# Tuning a Minibinder Against a Leucine-Rich Repeat Surface Protein

Target, a BspA family leucine-rich repeat surface protein (possibly one domain of it): MSSMFKGTSFNQPLNKWDTSSLENMDSIFLCAKSFNQDINSWNVSKVKDMSLAFMFASKFNQNLDKWNVKNCENFNCMFALSGFKQDLRSWNIDLEQEDVFGEILRNEVKGLI

Starting minibinder, the first parent: QSIIERINEEEDFDIEEIKFELKYAKKELKRMKSKKDNSPHNKHTIRTLEELKEEREEVLAKQ

Folding the sequences together gives this model.
């Protein structure tokens, strides 16, 4: 499912998808500017790569605290410049060390938007 | 689906967003490369960011 919704305007419910075999979520919602659906029910326990999964998903702000990310090996830029503002303490990872938010440009660009 | 294909399909298109995304991709690439981390997943992230940069450059060159 890598890049499956990249750049799409798709914003329909996905909470009933069977994700039990999902192993790679890299870029799945990269640039998905309209996506903001509840996917907290997704089984991501086998996912090894979540890099850029919500990068530039500017409207995405759904809780993901039920995601089991123990097998994920790559979080690089996962939420970079997304709308994501939820609490991820349940993931038990160091969000800065794992580079989850990438480079923070908000102050640099905020005055230009 | 590429940024060019989205334009042809009447997807959301904003040239100022493309410029912003390009600026961010360039900055993030510089940061990632400065880490000198040659792990496979960091190389994959760098390649994905390079593709993002190149796609945006192509769109802007056609404006």
């Amino acid at each position: 499912m890598s890049s499956m919704f990249k750049g799409t305007s798709f914003n329909q419910p996905l909470n009933k998808w069977d994700t039990s075999s999902l192993e790679n979520m890299d870029s799945i919602f990269l640039c998905a500017k309209s996506f903001n659906q509840d996917i907290n029910s997704w089984n991501v326990s086998k996912v090894k790569d979540m890099s850029l999964a919500f990068m530039f998903a500017s409207k995405f702000n759904q809780n993901l605290d039920k995601w089991n990310v123990k097998n994920c090996e790559n979080f690089n830029c996962m939420f970079a410049l997304s709308g994501f503002k939820q609490d991820l303490r349940s993931w038990n990872i160091d969000l800065e060390q794992e580079d989850v938010f990438g480079e923070i440009l908000r102050n640099e660009v905020k005055g230009l938007i | 689906q590429s940024i060019i294909e989205r334009i042809n399909e009447e997807e959301d298109f904003d040239i100022e967003e493309i410029k912003f995304e390009l600026k961010y991709a360039k900055k993030e690439l510089k940061r990632m490369k400065s880490k000198k981390d040659n792990s496979p997943h960091n190389k994959h992230t760098i390649r994905t960011l390079e593709e993002l940069k190149e796609e945006r450059e192509e769109v802007l060159a056609k404006q």

The binder met the target mostly through its second and third helices. On helix 2, binder Tyr24 packed among target Met55, Phe56, Ala80, Leu81 and Leu105, while binder Lys27, Arg31 and Lys35 faced a target patch rich in acid: Asp99, Glu103 and Glu108. On helix 3, binder Leu49 and Leu52 covered target Leu30 and Met55, and binder Thr45 reached target Asn76. Helix 1 added a smaller contact, from binder Arg6 to target Gly7.

All structures and effects described here were computed, with each predicted complex judged at its interface; nothing was measured. Each mutant was compared with the parent, the best design up to that point.

## 1. R6N, helix 1

The mutation R6N put asparagine in place of binder Arg6, and was predicted to be tolerated, with binding about level with the parent. The parent's arginine side chain hydrogen-bonded to the backbone of target Gly7 and packed against that residue. Asn6 kept no lasting contact, probably because it is shorter. Binder Leu52 also shifted, from target Leu30 and Met55 to target Phe56. The parent was kept.

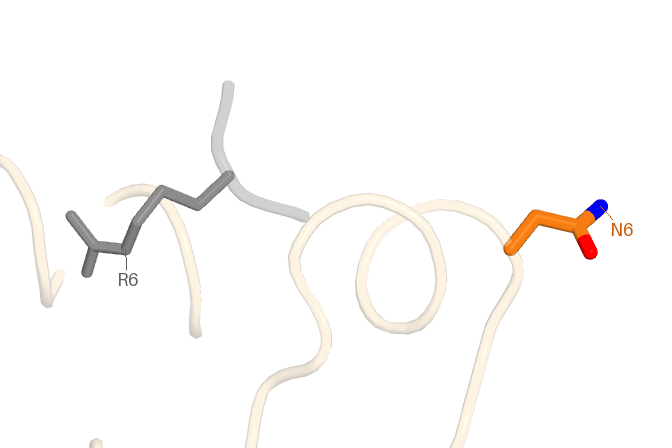
R6N, with the old binder laid onto the new pose; no target residue lies close enough to be drawn. The close-ups each come from a single predicted structure, whose polar contacts are dashed; the text goes by what most predictions agree on, which may be fewer bonds.

## 2. K27V, helix 2

The mutation K27V exchanged a charged lysine for a small hydrophobic valine, and was predicted to destabilize the complex. Lys27 had formed a salt bridge with target Glu108 and packed on target Leu105. The model did not place Val27 reliably, so its new contacts are unknown. Valine has no charge to pair with Glu108, which may account for the loss. The parent stayed in place.

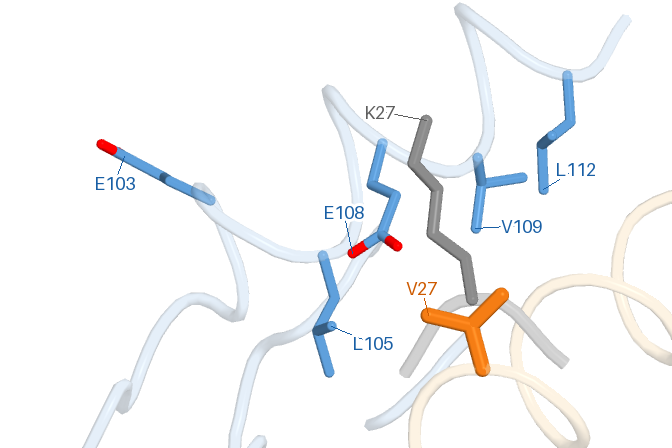
K27V beside target Glu103, Leu105, Glu108, Val109 and Leu112.

## 3. L52I, helix 3

The mutation L52I swapped one branched hydrophobic residue for another, and the modelled interaction stayed about as strong. Ile52 still packed on target Leu30 and Met55, and added target Phe56. Elsewhere, binder Arg6 no longer packed on target Gly7, and binder Tyr24 lost its side-chain hydrogen bond to the backbone of target Glu103. The similar size and greasiness of the two side chains probably explain the even result. The parent was unchanged.

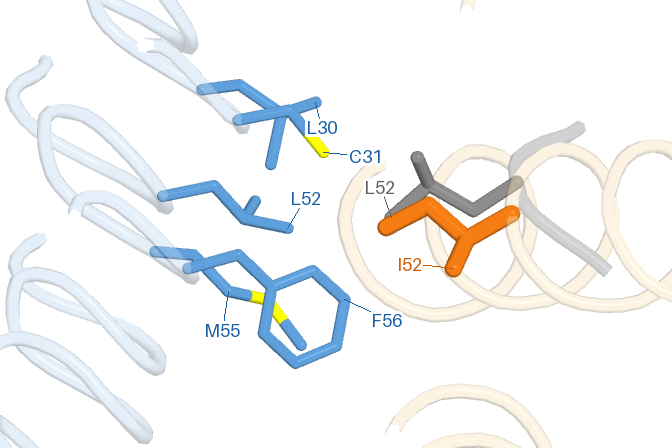
L52I beside target Leu30, Cys31, Leu52, Met55 and Phe56.

## 4. T45Y, helix 3

The mutation T45Y replaced a small polar side chain with a large aromatic one, and was predicted to be badly damaging. Thr45 had packed on target Asn76 and hydrogen-bonded to it. No trustworthy position emerged for Tyr45, so the contacts cannot show what went wrong; its bulk is a plausible culprit. The mutant was dropped.

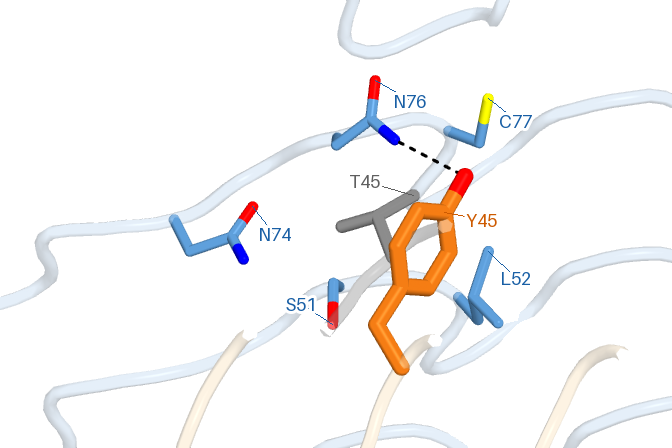
T45Y beside target Ser51, Leu52, Asn74, Asn76 and Cys77.

## 5. L52A, helix 3

The mutation L52A cut the same leucine back to a single methyl group, and was predicted to diminish binding. Where Leu52 had packed on target Leu30 and Met55, Ala52 only grazed target Phe56. Binder Arg56 moved onto Phe56, while binder Arg6 lost its hydrogen bond to the backbone of target Gly7. The likely reason is size: alanine is too small to cover this hydrophobic patch, whereas isoleucine could. The parent was kept.

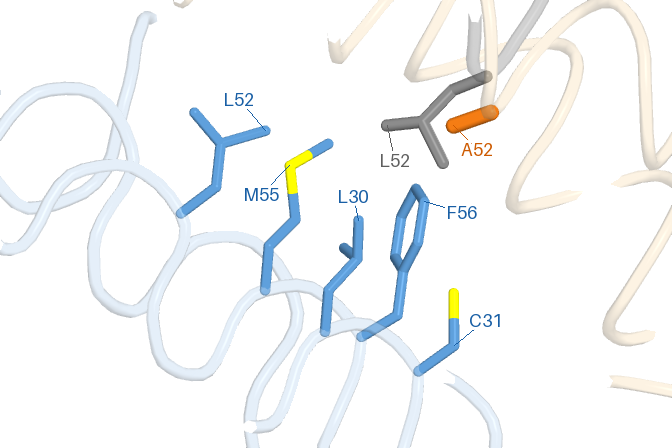
L52A beside target Leu30, Cys31, Leu52, Met55 and Phe56.

## 6. E28H, helix 2

The mutation E28H replaced glutamate with histidine, and was predicted to bind far more weakly. Glu28 had an ambiguous place in the parent. Its side chain hydrogen-bonded to the backbone of target Glu103 and packed on target Cys77, Gly102 and Glu103, yet it sat near the like charges of target Asp99 and Glu103. Removing that repulsion did not help. His28 had no dependable modelled position, so the contacts leave the size of the loss unexplained. The parent stood.

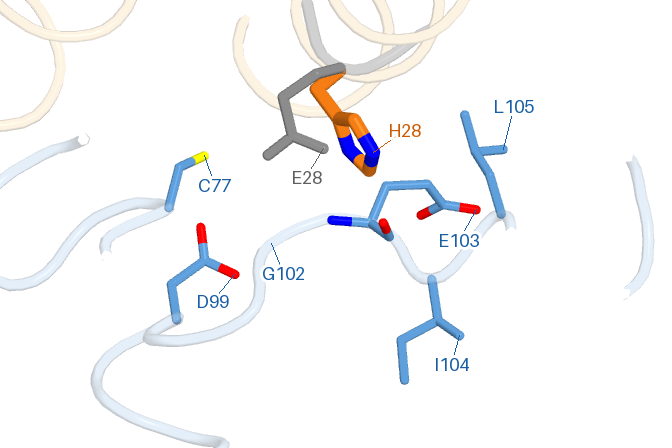
E28H laid onto the earlier design's pose, beside target Cys77, Asp99, Gly102, Glu103, Ile104 and Leu105.

## 7. E28T, helix 2

The mutation E28T tried a smaller, uncharged side chain at the same position, and it too was predicted to be severely damaging. Threonine can hydrogen-bond, but it is much shorter than glutamate and may not have reached the backbone of target Glu103. That is only a guess, since the model left Thr28 without a reliable placement. Again the parent was retained.

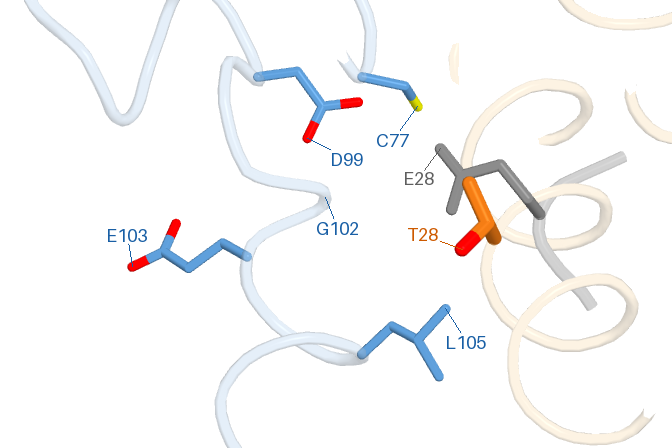
E28T beside target Cys77, Asp99, Gly102, Glu103 and Leu105.

## 8. R6K, helix 1

The mutation R6K kept the positive charge of Arg6, and left predicted binding essentially level. The Lys6 side chain hydrogen-bonded to the backbone of target Lys6 instead of target Gly7. Binder Leu52 lost its packing on target Leu30 and Met55, yet the overall prediction barely moved. As with asparagine, the exact contact here seemed to matter little. The parent did not change.

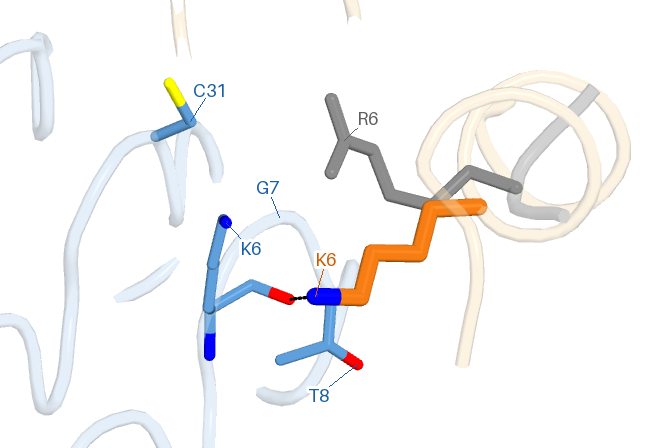
R6K beside target Lys6, Gly7, Thr8 and Cys31.

## 9. L52Y, helix 3

The mutation L52Y introduced a large aromatic ring, and was predicted to be tolerated, neither gaining nor losing appreciably. Tyr52 left target Leu30 and Met55 and packed on target Cys31 and Phe56. Binder Arg6 lost its hydrogen bond to the backbone of target Gly7. Tyrosine probably had enough bulk to find other surface to cover, which alanine lacked. The parent was kept.

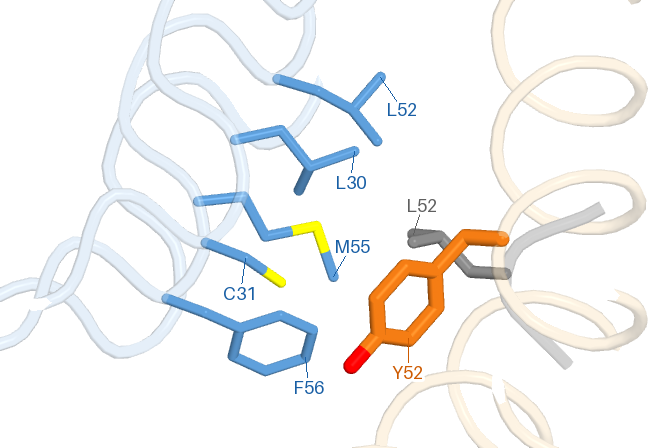
L52Y beside target Leu30, Cys31, Leu52, Met55 and Phe56.

## 10. K35G, helix 2

The mutation K35G removed a whole side chain, and was predicted to weaken the complex. Lys35 had formed a salt bridge with target Asp99, and Gly35 made no stable contact with the target. Binder Leu52 also traded target Met55 for target Phe56. Loss of the charge pair is the simplest explanation. The parent remained.

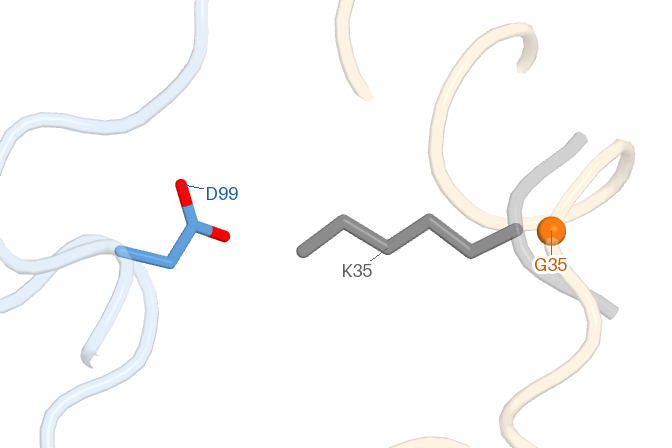
K35G beside target Asp99.

## 11. L49Q, helix 3

The mutation L49Q exchanged a hydrophobic side chain for a polar one, and was predicted to destabilize the complex strongly. Leu49 had packed on target Met55. Gln49 could not be positioned with any certainty, but a polar amide is probably a poor match for that greasy neighbor. The parent was retained.

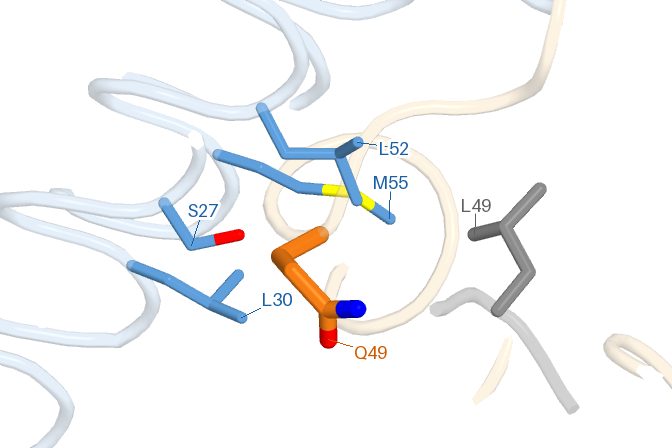
L49Q laid onto the earlier design's pose, beside target Ser27, Leu30, Leu52 and Met55.

## 12. R6H, helix 1

The mutation R6H placed an aromatic ring at this position, and the modelled interaction came out about as strong as before. His6 packed on target Phe10, and binder Ile3 gained packing on target Phe5, Phe10 and Leu14. Against that, binder Tyr24 and Glu28 lost their side-chain hydrogen bonds to the backbone of target Glu103, and binder Leu52 left target Leu30. These gains and losses may have offset one another. The parent was unchanged.

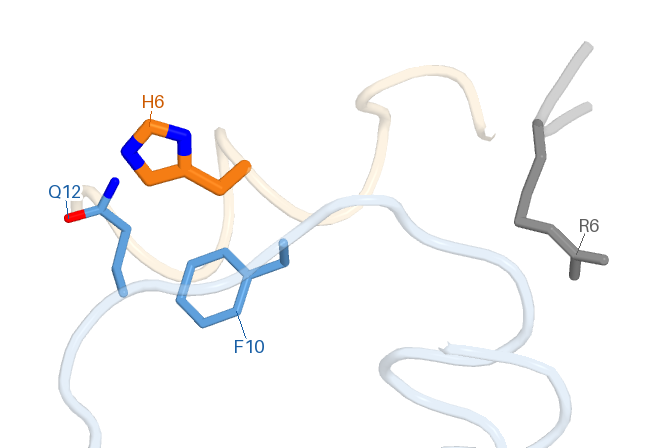
R6H, with the old binder laid onto the new pose, beside target Phe10 and Gln12.

## 13. M32F, helix 2

The mutation M32F replaced a flexible methionine with phenylalanine, and was predicted to be advantageous. Met32 had made only slight contact with target Asn76 and Asp99, whereas Phe32 packed on target Asn76 and Cys77. Binder Phe20 gained target Leu112, while binder Glu28 gave up Cys77 and moved away from the like charge of Asp99. The broad aromatic ring probably filled the spot better. This mutant became the new parent.

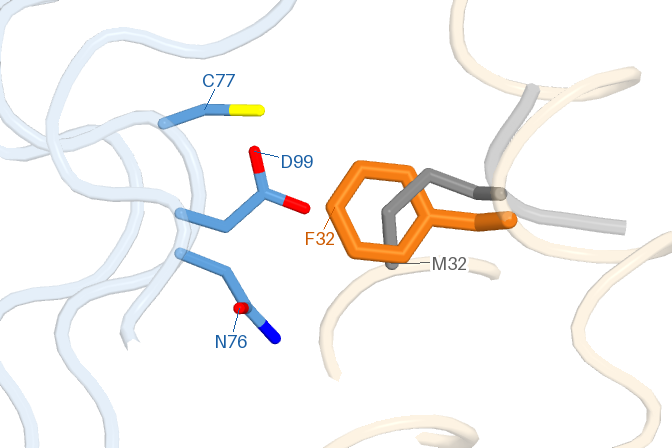
M32F beside target Asn76, Cys77 and Asp99.

## 14. E17M, helix 2

The mutation E17M, made on the parent carrying M32F, was predicted to be tolerated, with little net change. Glu17 had formed a salt bridge with target Lys33, and Met17 merely brushed that lysine. Binder Leu52 also lost target Met55. Binder Glu21, which pairs with the same lysine, may have covered for the missing charge. The M32F parent carried on.

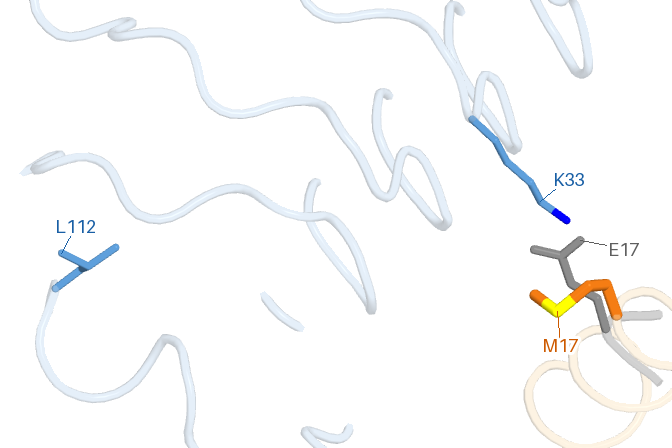
E17M beside target Lys33 and Leu112.

## 15. R56F, helix 3

The mutation R56F exchanged a long charged side chain for an aromatic one, and was predicted to bind more tightly than the M32F parent. Arg56 had hardly met target Cys31; Phe56 packed on both Cys31 and target Phe56. Binder Phe20 gained target Ile113 and binder Phe32 gained target Asp99, though binder Leu52 lost target Met55. A hydrophobic ring probably suits these neighbors better than a charge. The parent now carried M32F and R56F.

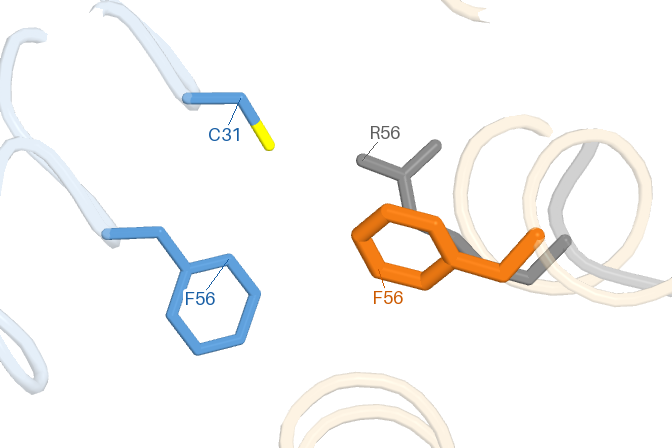
R56F beside target Cys31 and Phe56.

## 16. E28D, helix 2

The mutation E28D kept the negative charge but shortened the side chain, and was predicted to diminish binding. Asp28 still hydrogen-bonded to the backbone of target Glu103 and now packed on target Cys77. Binder Tyr24, however, lost its own hydrogen bond to that backbone, along with target Met55 and Ala80, gaining only target Ile104. The shorter reach may have disturbed this neighborhood. The parent with both mutations was kept.

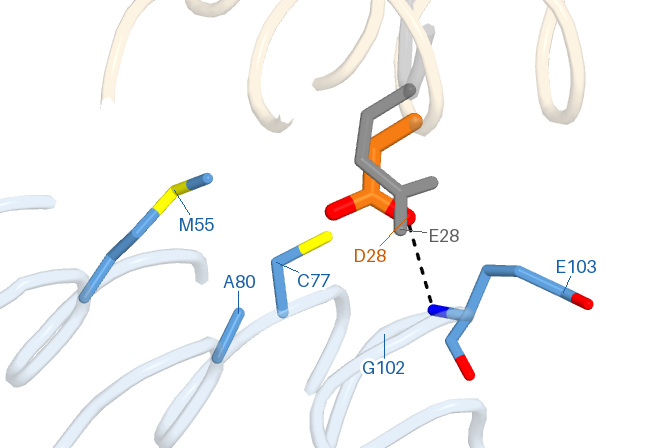
E28D beside target Met55, Cys77, Ala80, Gly102 and Glu103.

## 17. R6Y, helix 1

The mutation R6Y put a large aromatic residue on helix 1, and left predicted binding about where it was. In this parent, the Arg6 side chain hydrogen-bonded to the backbone of target Lys6 and packed on target Lys6 and Gly7. Tyr6 packed on target Gly7 and Thr8 instead. One modest contact seems to have replaced another, and the parent was not displaced.

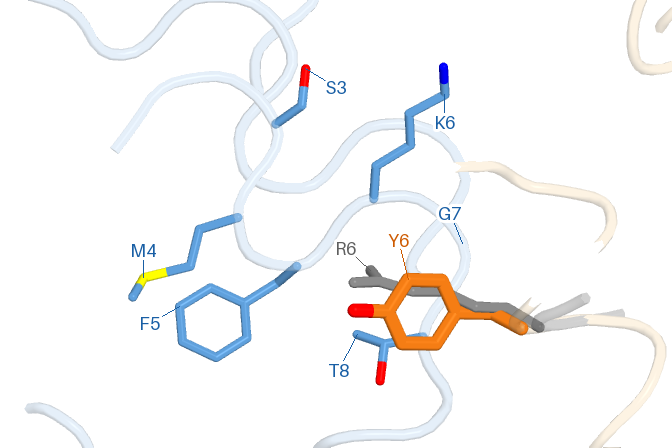
R6Y beside target Ser3, Met4, Phe5, Lys6, Gly7 and Thr8.

## What this target wants from a binder

The best design was the starting minibinder with M32F and R56F, predicted to bind far more tightly than the start: QSIIERINEEEDFDIEEIKFELKYAKKELKRFKSKKDNSPHNKHTIRTLEELKEEFEEVLAKQ

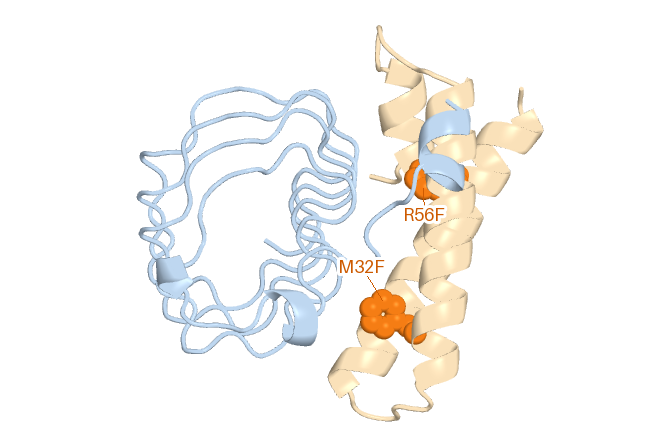
The whole final complex, target in pale blue and binder in pale orange, with the side chains that differ from the start as orange spheres.

The predictions favored aromatic side chains at the edges of the interface: phenylalanine at binder position 32, against target Asn76 and Cys77, and at position 56, against target Cys31 and Phe56. Position 52 wanted hydrophobic bulk; leucine, isoleucine and tyrosine served about equally, but alanine fell short. Position 49 favored leucine over polar glutamine.

Near the acidic patch, lysine was favored at positions 27 and 35, though each was tested with one replacement. Position 28 favored glutamate itself, despite its acidic neighbors: histidine, threonine and even aspartate were predicted to be worse. Position 45 favored small, polar threonine over bulky tyrosine.

Position 6 accepted everything tried, and position 17 accepted methionine, so neither seems to carry much of the interface. Binder Tyr24 and Arg31 made many contacts but were never mutated, so their importance remains an inference.